# Reading a minibinder's interface with a glycosyl hydrolase domain

The surface this binder covers is mostly loops, with a few strands and short helical stretches among them. It belongs to a Chloroflexota protein containing a glycosyl hydrolase family 2 sugar-binding domain, and our 79-residue minibinder meets it with two helices.

Target sequence: MIRVDLDLENPNDLRQADAQWKFAQGLVPGEPNEGLVAQIEGSPARLADYDDSGWEICESIQEVRSRGVTFGWYRITITVPEQVHDMDIRGLPMHFETCIDDYGEIWINDECNRQTGGVAGFNVRQRVLITRDTQPGTKYVIACLAVNGPLAAPGGGIFMRYARLAFEDYTAAKDS

Starting binder: DNRILDLLIYFSQELLEYAKTHPATPDFKEAVDDVIEILAKFLEKNKKILSKRSLRRGRKYLRKLRKLDKRVERALAAQ

Computed backbone of the complex, before any changes:
Amino acid sequence: MIRVDLDLENPNDLRQADAQWKFAQGLVPGEPNEGLVAQIEGSPARLADYDDSGWEICESIQEVRSRGVTFGWYRITITVPEQVHDMDIRGLPMHFETCIDDYGEIWINDECNRQTGGVAGFNVRQRVLITRDTQPGTKYVIACLAVNGPLAAPGGGIFMRYARLAFEDYTAAKDS
Amino acid sequence: DNRILDLLIYFSQELLEYAKTHPATPDFKEAVDDVIEILAKFLEKNKKILSKRSLRRGRKYLRKLRKLDKRVERALAAQ
């Protein structure tokens, strides 16, 4: 098994994917009271075609934003590169991996896998399958809801501990 | 039946449980006030969309938090 990661915190890796993080505060960004009057079907910010052109460019996902009981969204559009660290990734499964406290909800091209994309807890790792068959040039919009709970307020806030795309080759071919 | 309501109820339960074993502090009062405000506005905005059962669940916890808020206020005033 061989694994390579595209590190979504590394500037060179971000440039390879033509990607940039964006952040907006609120369950429904731009709504009064930071989106406290959210729609039941979820925030429009979850959707791939949502217009985030006016959002803040997020230089560091690890920098703490907002304190207290708050909601925020991180968004990134990924263009799958031809290679990652000199490895051909065509045809490989691709996962998005992150850790969001106290609650994270991961939407990829309008979909959220409820088993892997919604997690509550401290330091709980999330690993969400994007595709079983990676195709260079394909675009994915990853939208992450981050929620900070009430009991983390003194030292807590919204941030992502890390974010990456993982490509794994489980095939072992004999030289023959 | 609503992921945001379930989350807000979870936060409410954490506050109610925490209060059983910890003294009142100004930071805790602020946390209680924050959840009350969020839950109340969410229920009001979504009352025509949420099921009757969901509204009853949310309003139950809003009432419990408002009682907790009064207890915390009194405890802080006694310090």

Every structure and binding effect here is a computed estimate, presumably reasonable but never measured. Each mutant is built on the best design so far and compared with it. Residues belong to the binder unless marked as the target's.

## Helix 2 and the neighbouring target loop

Q: Is D34->Q/K70->R something I'd regret ordering?

A: No, predicted binding improves, and both mutations are carried forward. D34 rests against target V69, while Q34 keeps that contact and also hydrogen-bonds to its backbone. Position 70 has no lasting contact either way. The longer amide plausibly supplies the gain, though it is not tested alone.

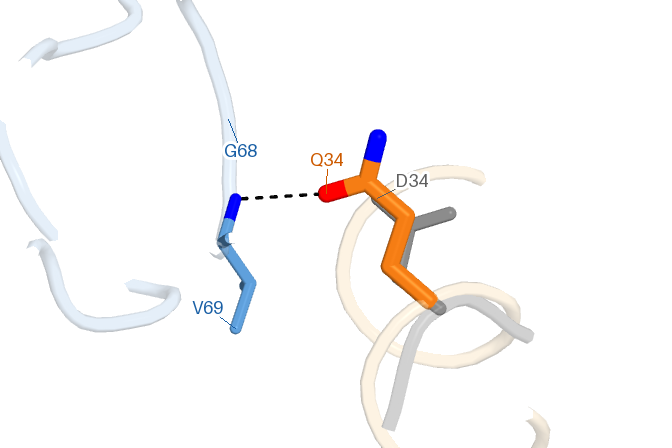
D34->Q beside target G68 and V69, with the old side chain gray, the new one orange and target residues blue. Throughout, dashed lines are the polar contacts of just the one model drawn; the discussion ignores those that don't recur across predictions.

Q: Is Y10->F/Q34->E/F42->Y worse at binding than the best design so far?

A: Yes, it is predicted to be far worse, so we drop it. E34 retains the packing and hydrogen bond at target V69, F10 newly reaches target Y103, and Y42 settles on target L36, where F42 only grazed target V37 and A38. These contacts do not explain the loss.

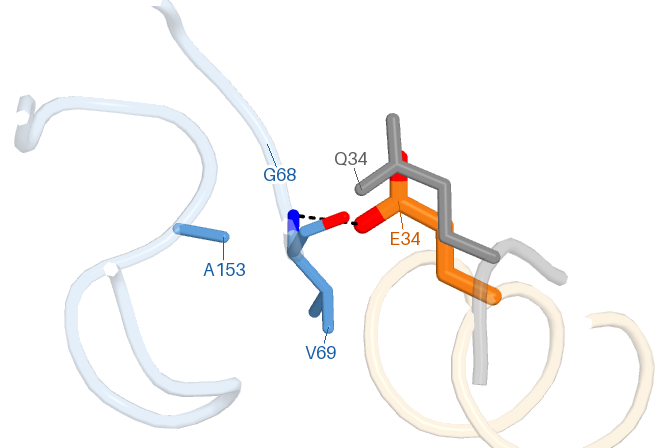
Q34->E with target G68, V69 and A153.

## The inner face of helix 1

Q: I'm deciding whether to order F11->V. Does it bind better or worse?

A: Much worse in the prediction, so F11 stays. Its ring lies against target V69, V147, G149 and P150, whereas the valine mutant cannot be placed reliably. Valine is probably too small to span this nonpolar patch.

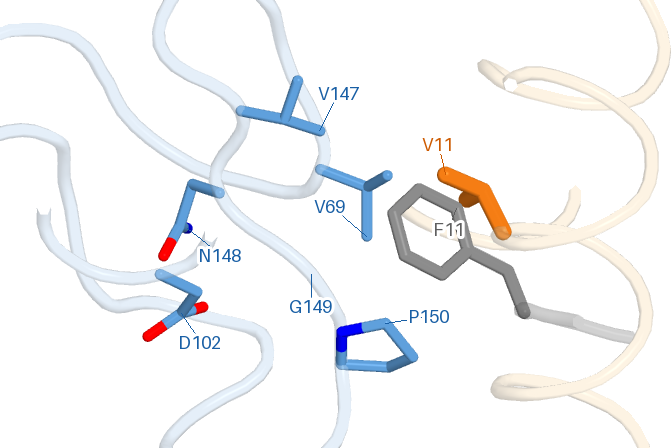
F11->V with target V69, D102 and V147 through P150.

Q: What consequence does L15->I have for binding?

A: Modelled binding weakens, and we keep leucine. Both side chains touch target P150, and N46 even gains a hydrogen bond to the target L36 backbone. The contacts leave this decline unexplained.

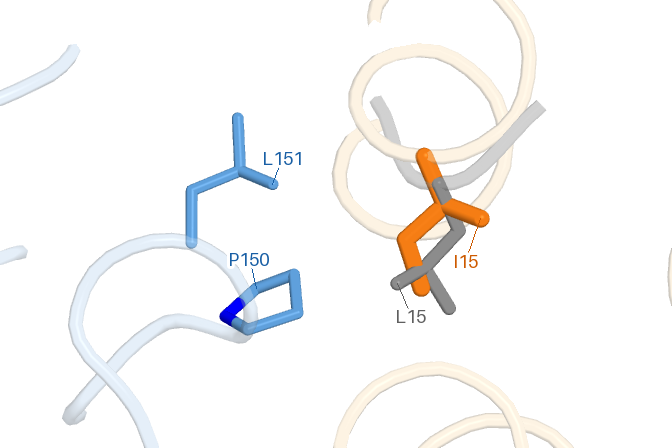
L15->I beside target P150 and L151.

Q: Would I4->K/L7->R be a stronger or a weaker candidate?

A: Far weaker, the prediction says, and it is discarded. I4 sits on target L27, and L7 on target Y103 and V147, but the mutant finds no dependable binding position. Burying charges against these hydrophobic groups is likely costly, although we cannot divide the blame.

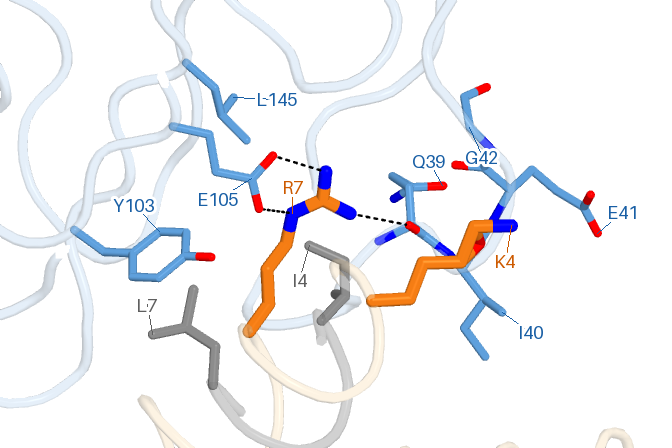
I4->K/L7->R near target Q39, I40, E41, Y103 and E105.

Q: Would I regret ordering F11->W/D27->E/K45->V?

A: Probably, since predicted binding falls, and we pass on it. W11 keeps the phenylalanine's partners and adds target N148. V45 still touches target V37 but loses the lysine's salt bridge to target E34, while position 27 stays out of contact. Either the bulkier ring or the lost charge pair could be responsible.

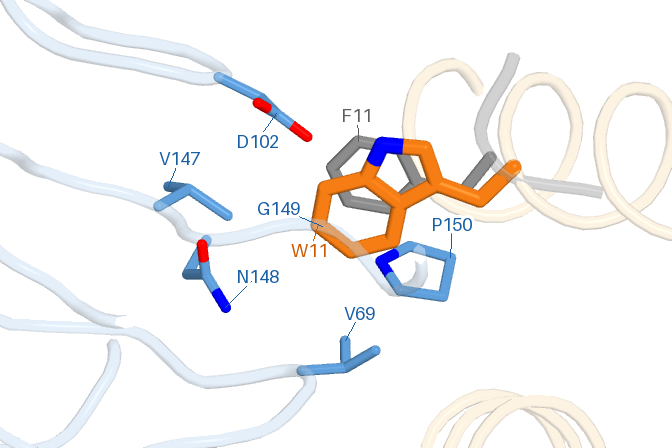
F11->W with target V69, D102 and V147 through P150.

## The edges of the interface

Q: Is R3->H/D27->I/I49->R worse than the best design so far?

A: Yes, the model rates its binding lower, and it is set aside. R3 forms salt bridges with target E41 and E105 despite lying near positive target R114. H3 trades those for a hydrogen bond to that arginine. I27 newly touches target P154, and R49 stays on target I40 while pairing with target E41. These gains may not repay the loss of R3's bridges.

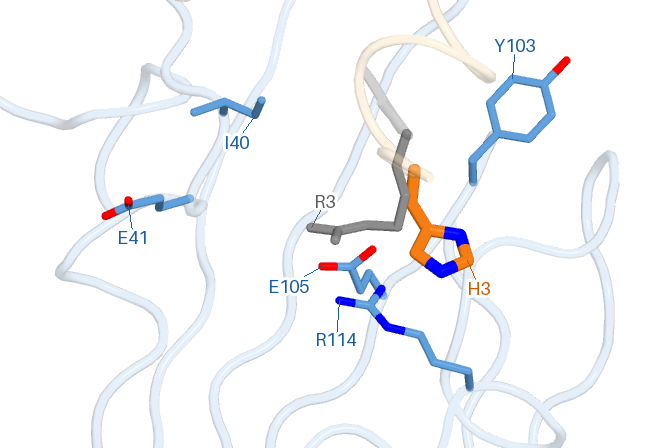
R3->H with target I40, E41, Y103, E105 and R114.

Q: Suppose I order E14->Y/D27->Y/I49->M. Should I expect better or worse binding?

A: Expect worse, so none of these is kept. Y14 stays on target L151 and removes a negative charge near target D102. Y27 also reaches target L151, and A31 shifts there from target P150. M49 gives up isoleucine's hold on target I40 and only brushes target A38. The lost packing may outweigh the new contacts.

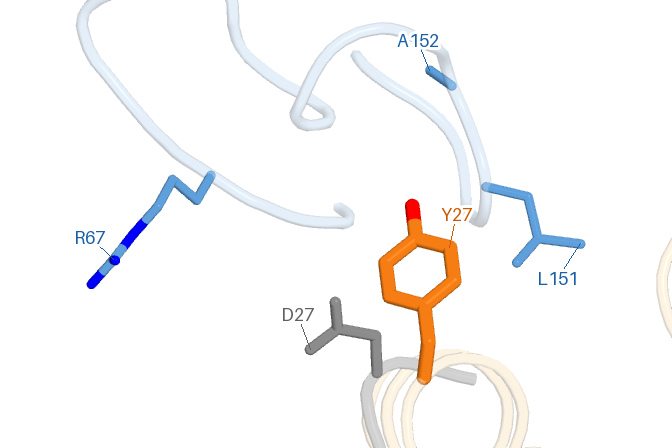
D27->Y with target R67, L151 and A152.

Q: What does E14->Q do to binding?

A: Predicted binding strengthens, and Q14 joins the best design so far. Glutamine preserves glutamate's shape and its contact with target L151, while R3 stops packing on target R114. Relief of repulsion from target D102 is the likely benefit. Tyrosine removed that charge too, but with a different shape and accompanying mutations.

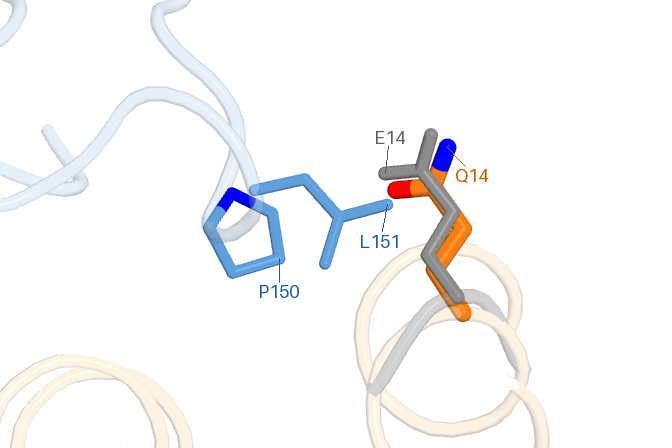
E14->Q beside target P150 and L151.

## Along helix 1 from its N terminus

Q: Would F11->I make a stronger or a weaker candidate?

A: A much weaker one by prediction, and F11 remains. Phenylalanine covers target V69, V147, G149 and P150, while isoleucine yields no trustworthy complex. As with valine, hydrophobicity alone seems insufficient without the ring's reach and flat face.

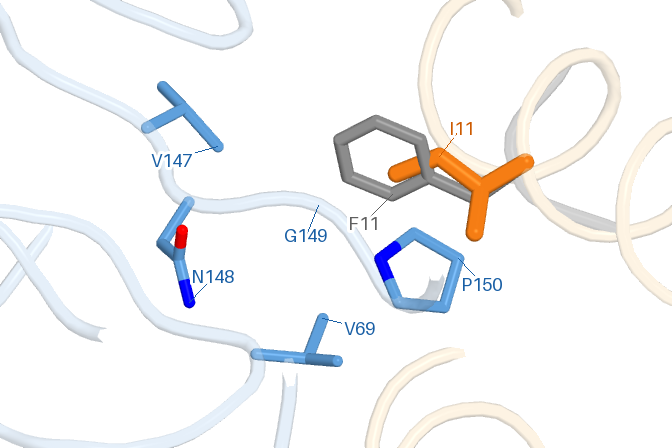
F11->I laid onto the earlier design's pose, with target V69 and V147 through P150.

Q: Is N2->I/Q14->N an order I'd regret?

A: Very likely, as computed binding drops sharply, and we leave it behind. Isoleucine cannot make N2's side-chain hydrogen bond to the target A38 backbone, and I4 loses target I40. The shorter N14 still touches target L151. The start of helix 1 may have come loose, but neither mutation is isolated.

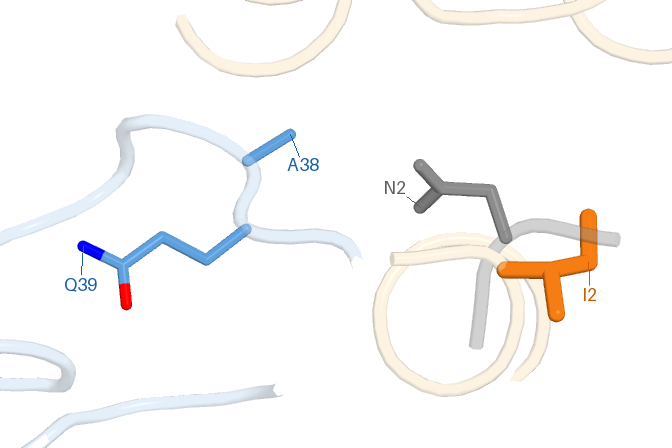
N2->I beside target A38 and Q39.

Q: Does L7->V/L15->V/E37->D bind worse than the best design so far?

A: No, it is predicted to bind better, and all three mutations are carried forward. V7 keeps target Y103 but releases target V147, V15 stays on target P150, and position 37 remains out of contact. Meanwhile F11 gains target D102 and N148, and I38 gains target F71. Smaller neighbours may let the ring settle closer. That would fit the lack of benefit from I15, which is as large as leucine, but no single mutation can claim the credit.

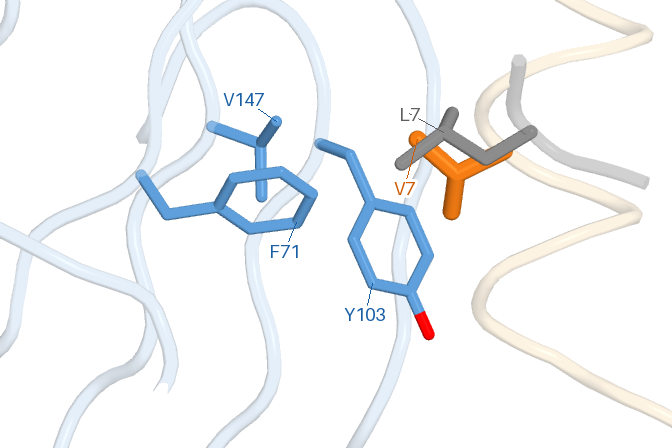
L7->V with target F71, Y103 and V147.

Q: If I order F11->M, do I get better or worse binding?

A: Far worse, according to the model, so we keep F11. Methionine holds target V69 and P150 and reaches target F71, but abandons target D102 and V147 through G149. R3 also loses its bridge to target E41. A flexible chain apparently cannot cover the patch as the ring does.

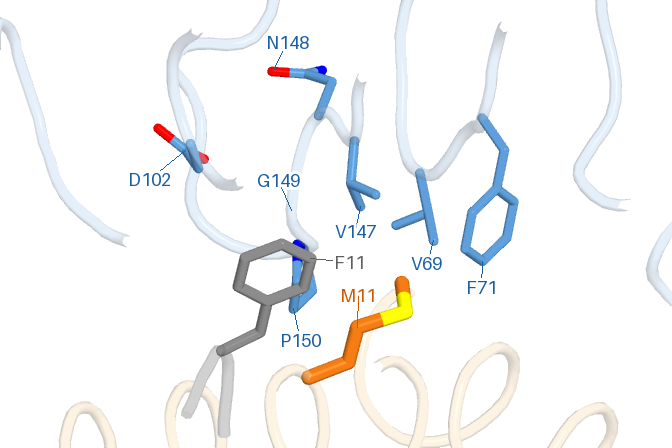
F11->M with target V69, F71, D102 and V147 through P150.

Q: What consequence does F11->W/V35->F/K45->V have?

A: Predicted binding becomes much weaker, and the mutant is dropped. W11 gains target Y103 but leaves target V69 and N148. F35 stays on target P150, while V45 scarcely reaches target L36, where lysine rested. R3, I4 and Q14 also lose contacts. Two enlarged side chains near target P150 may push the helices out of position.

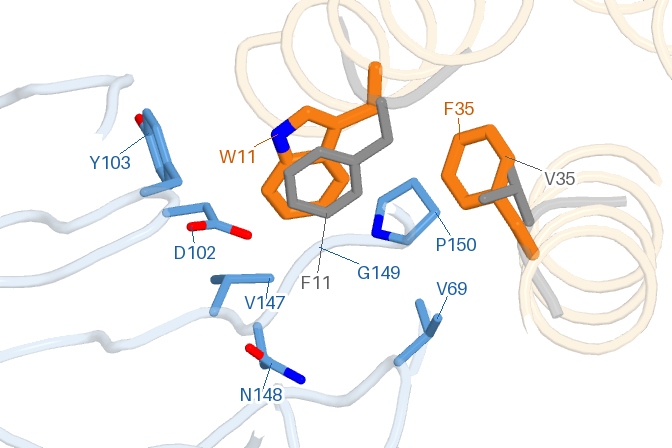
F11->W/V35->F with target V69, D102, Y103 and V147 through P150.

## Both helices against the target loops

Q: Would I4->L/N46->H be a stronger or a weaker binder?

A: Far weaker, the computation suggests, so neither mutation stays. I4 nestles among target L27, Q39, I40 and F71, but leucine retains only the last. H46 keeps a backbone hydrogen bond to target L36 while shifting its other contacts from target A38 to V37. I38 and K45 lose target L36, and R3 loses target E41. This corner seems sensitive to side-chain shape.

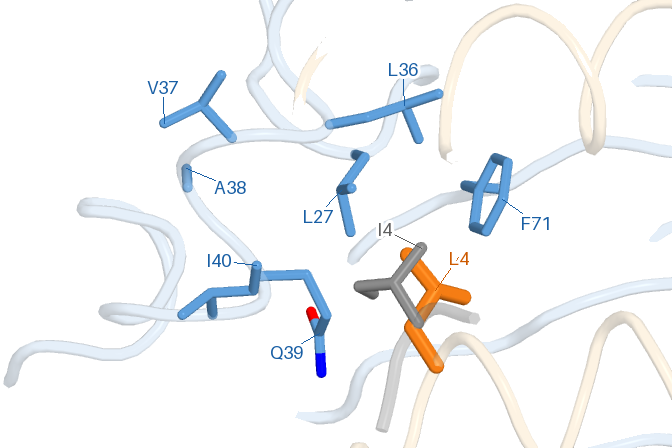
I4->L with target L27, L36 through I40, and F71.

Q: Would I regret choosing F11->E/E30->P/L50->V?

A: Very probably, because modelled binding falls steeply, and we discard it. Of the ring's partners, E11 keeps only target G149 and D102, whose charge it shares. P30 makes no lasting contact, and V50 loses leucine's faint touch on target A38. Repulsion and lost packing are plausible causes, though proline may also distort helix 2.

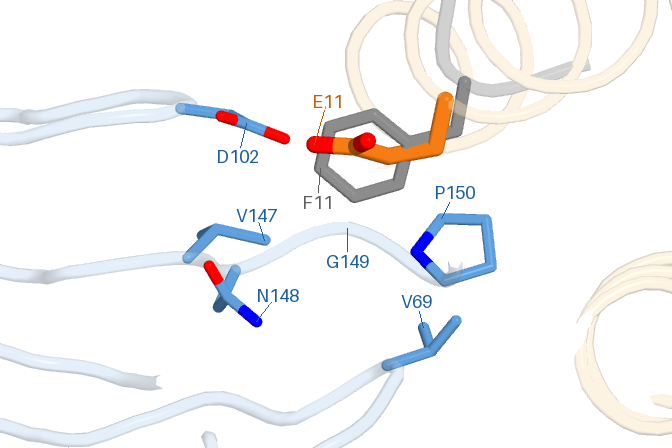
F11->E with target V69, D102 and V147 through P150.

Q: Is D27->L/K45->Y/L50->E worse at binding than the best design so far?

A: Yes, it is predicted to be worse and is not adopted. L27 gains target P154, and Y45 keeps target L36 while adding target V37 and a hydrogen bond to target N33. E50 leaves target A38. Elsewhere, N2 loses its hydrogen bond and R3 its salt bridges, so gains on helix 2 may come at the expense of helix 1.

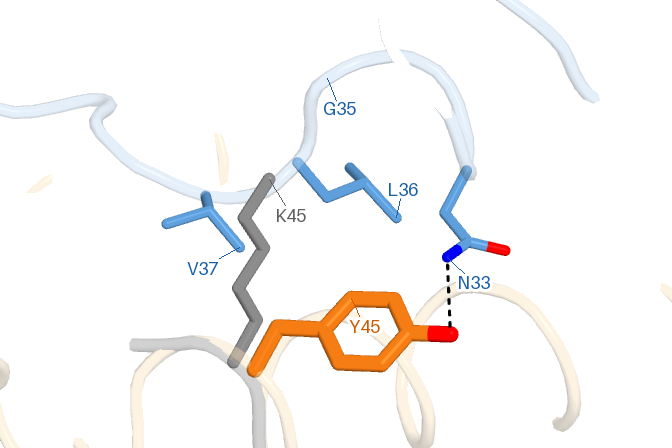
K45->Y with target N33, G35, L36 and V37.

## What this target wants

The best design overall carries L7->V/E14->Q/L15->V/D34->Q/E37->D/K70->R. It is predicted to bind far better than the start, with a confidently modelled interface.

Final binder: DNRILDVLIYFSQQVLEYAKTHPATPDFKEAVDQVIDILAKFLEKNKKILSKRSLRRGRKYLRKLRKLDRRVERALAAQ

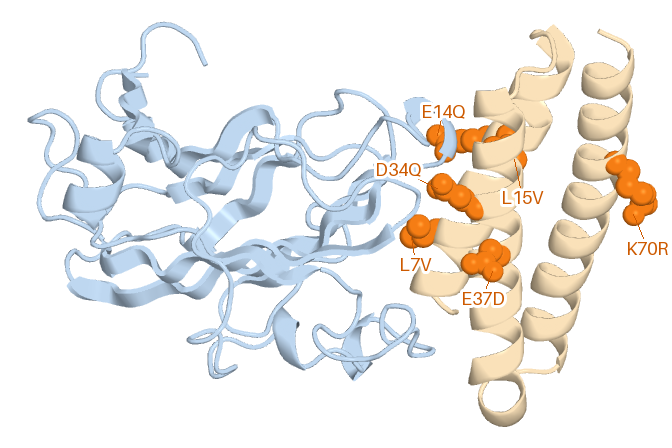
The final complex, with the target pale blue, the binder pale orange and side chains that differ from the start as orange spheres.

Above all, the predictions favor phenylalanine at position 11, spread across target V69, D102 and V147 through P150. Valine, isoleucine and methionine each fail to replace it, and mutants containing tryptophan or glutamate also fare worse. Around it they favor compact hydrophobic side chains: V7 on target Y103, V15 and V35 on target P150, and I4 beside target L27, I40 and F71.

At the edges, the favored design puts neutral glutamine at 14 on target L151 and at 34 on the target V69 backbone. N2 and N46 offer amides to the target backbone at A38, and R3 supplies positive charge to target E41 and E105. Of these, only Q14 is tested alone.

The predictions argue against acids near target D102, charges at positions 4 and 7 together, and extra bulk around target P150. They also caution against adding peripheral contacts at the cost of those already holding helix 1.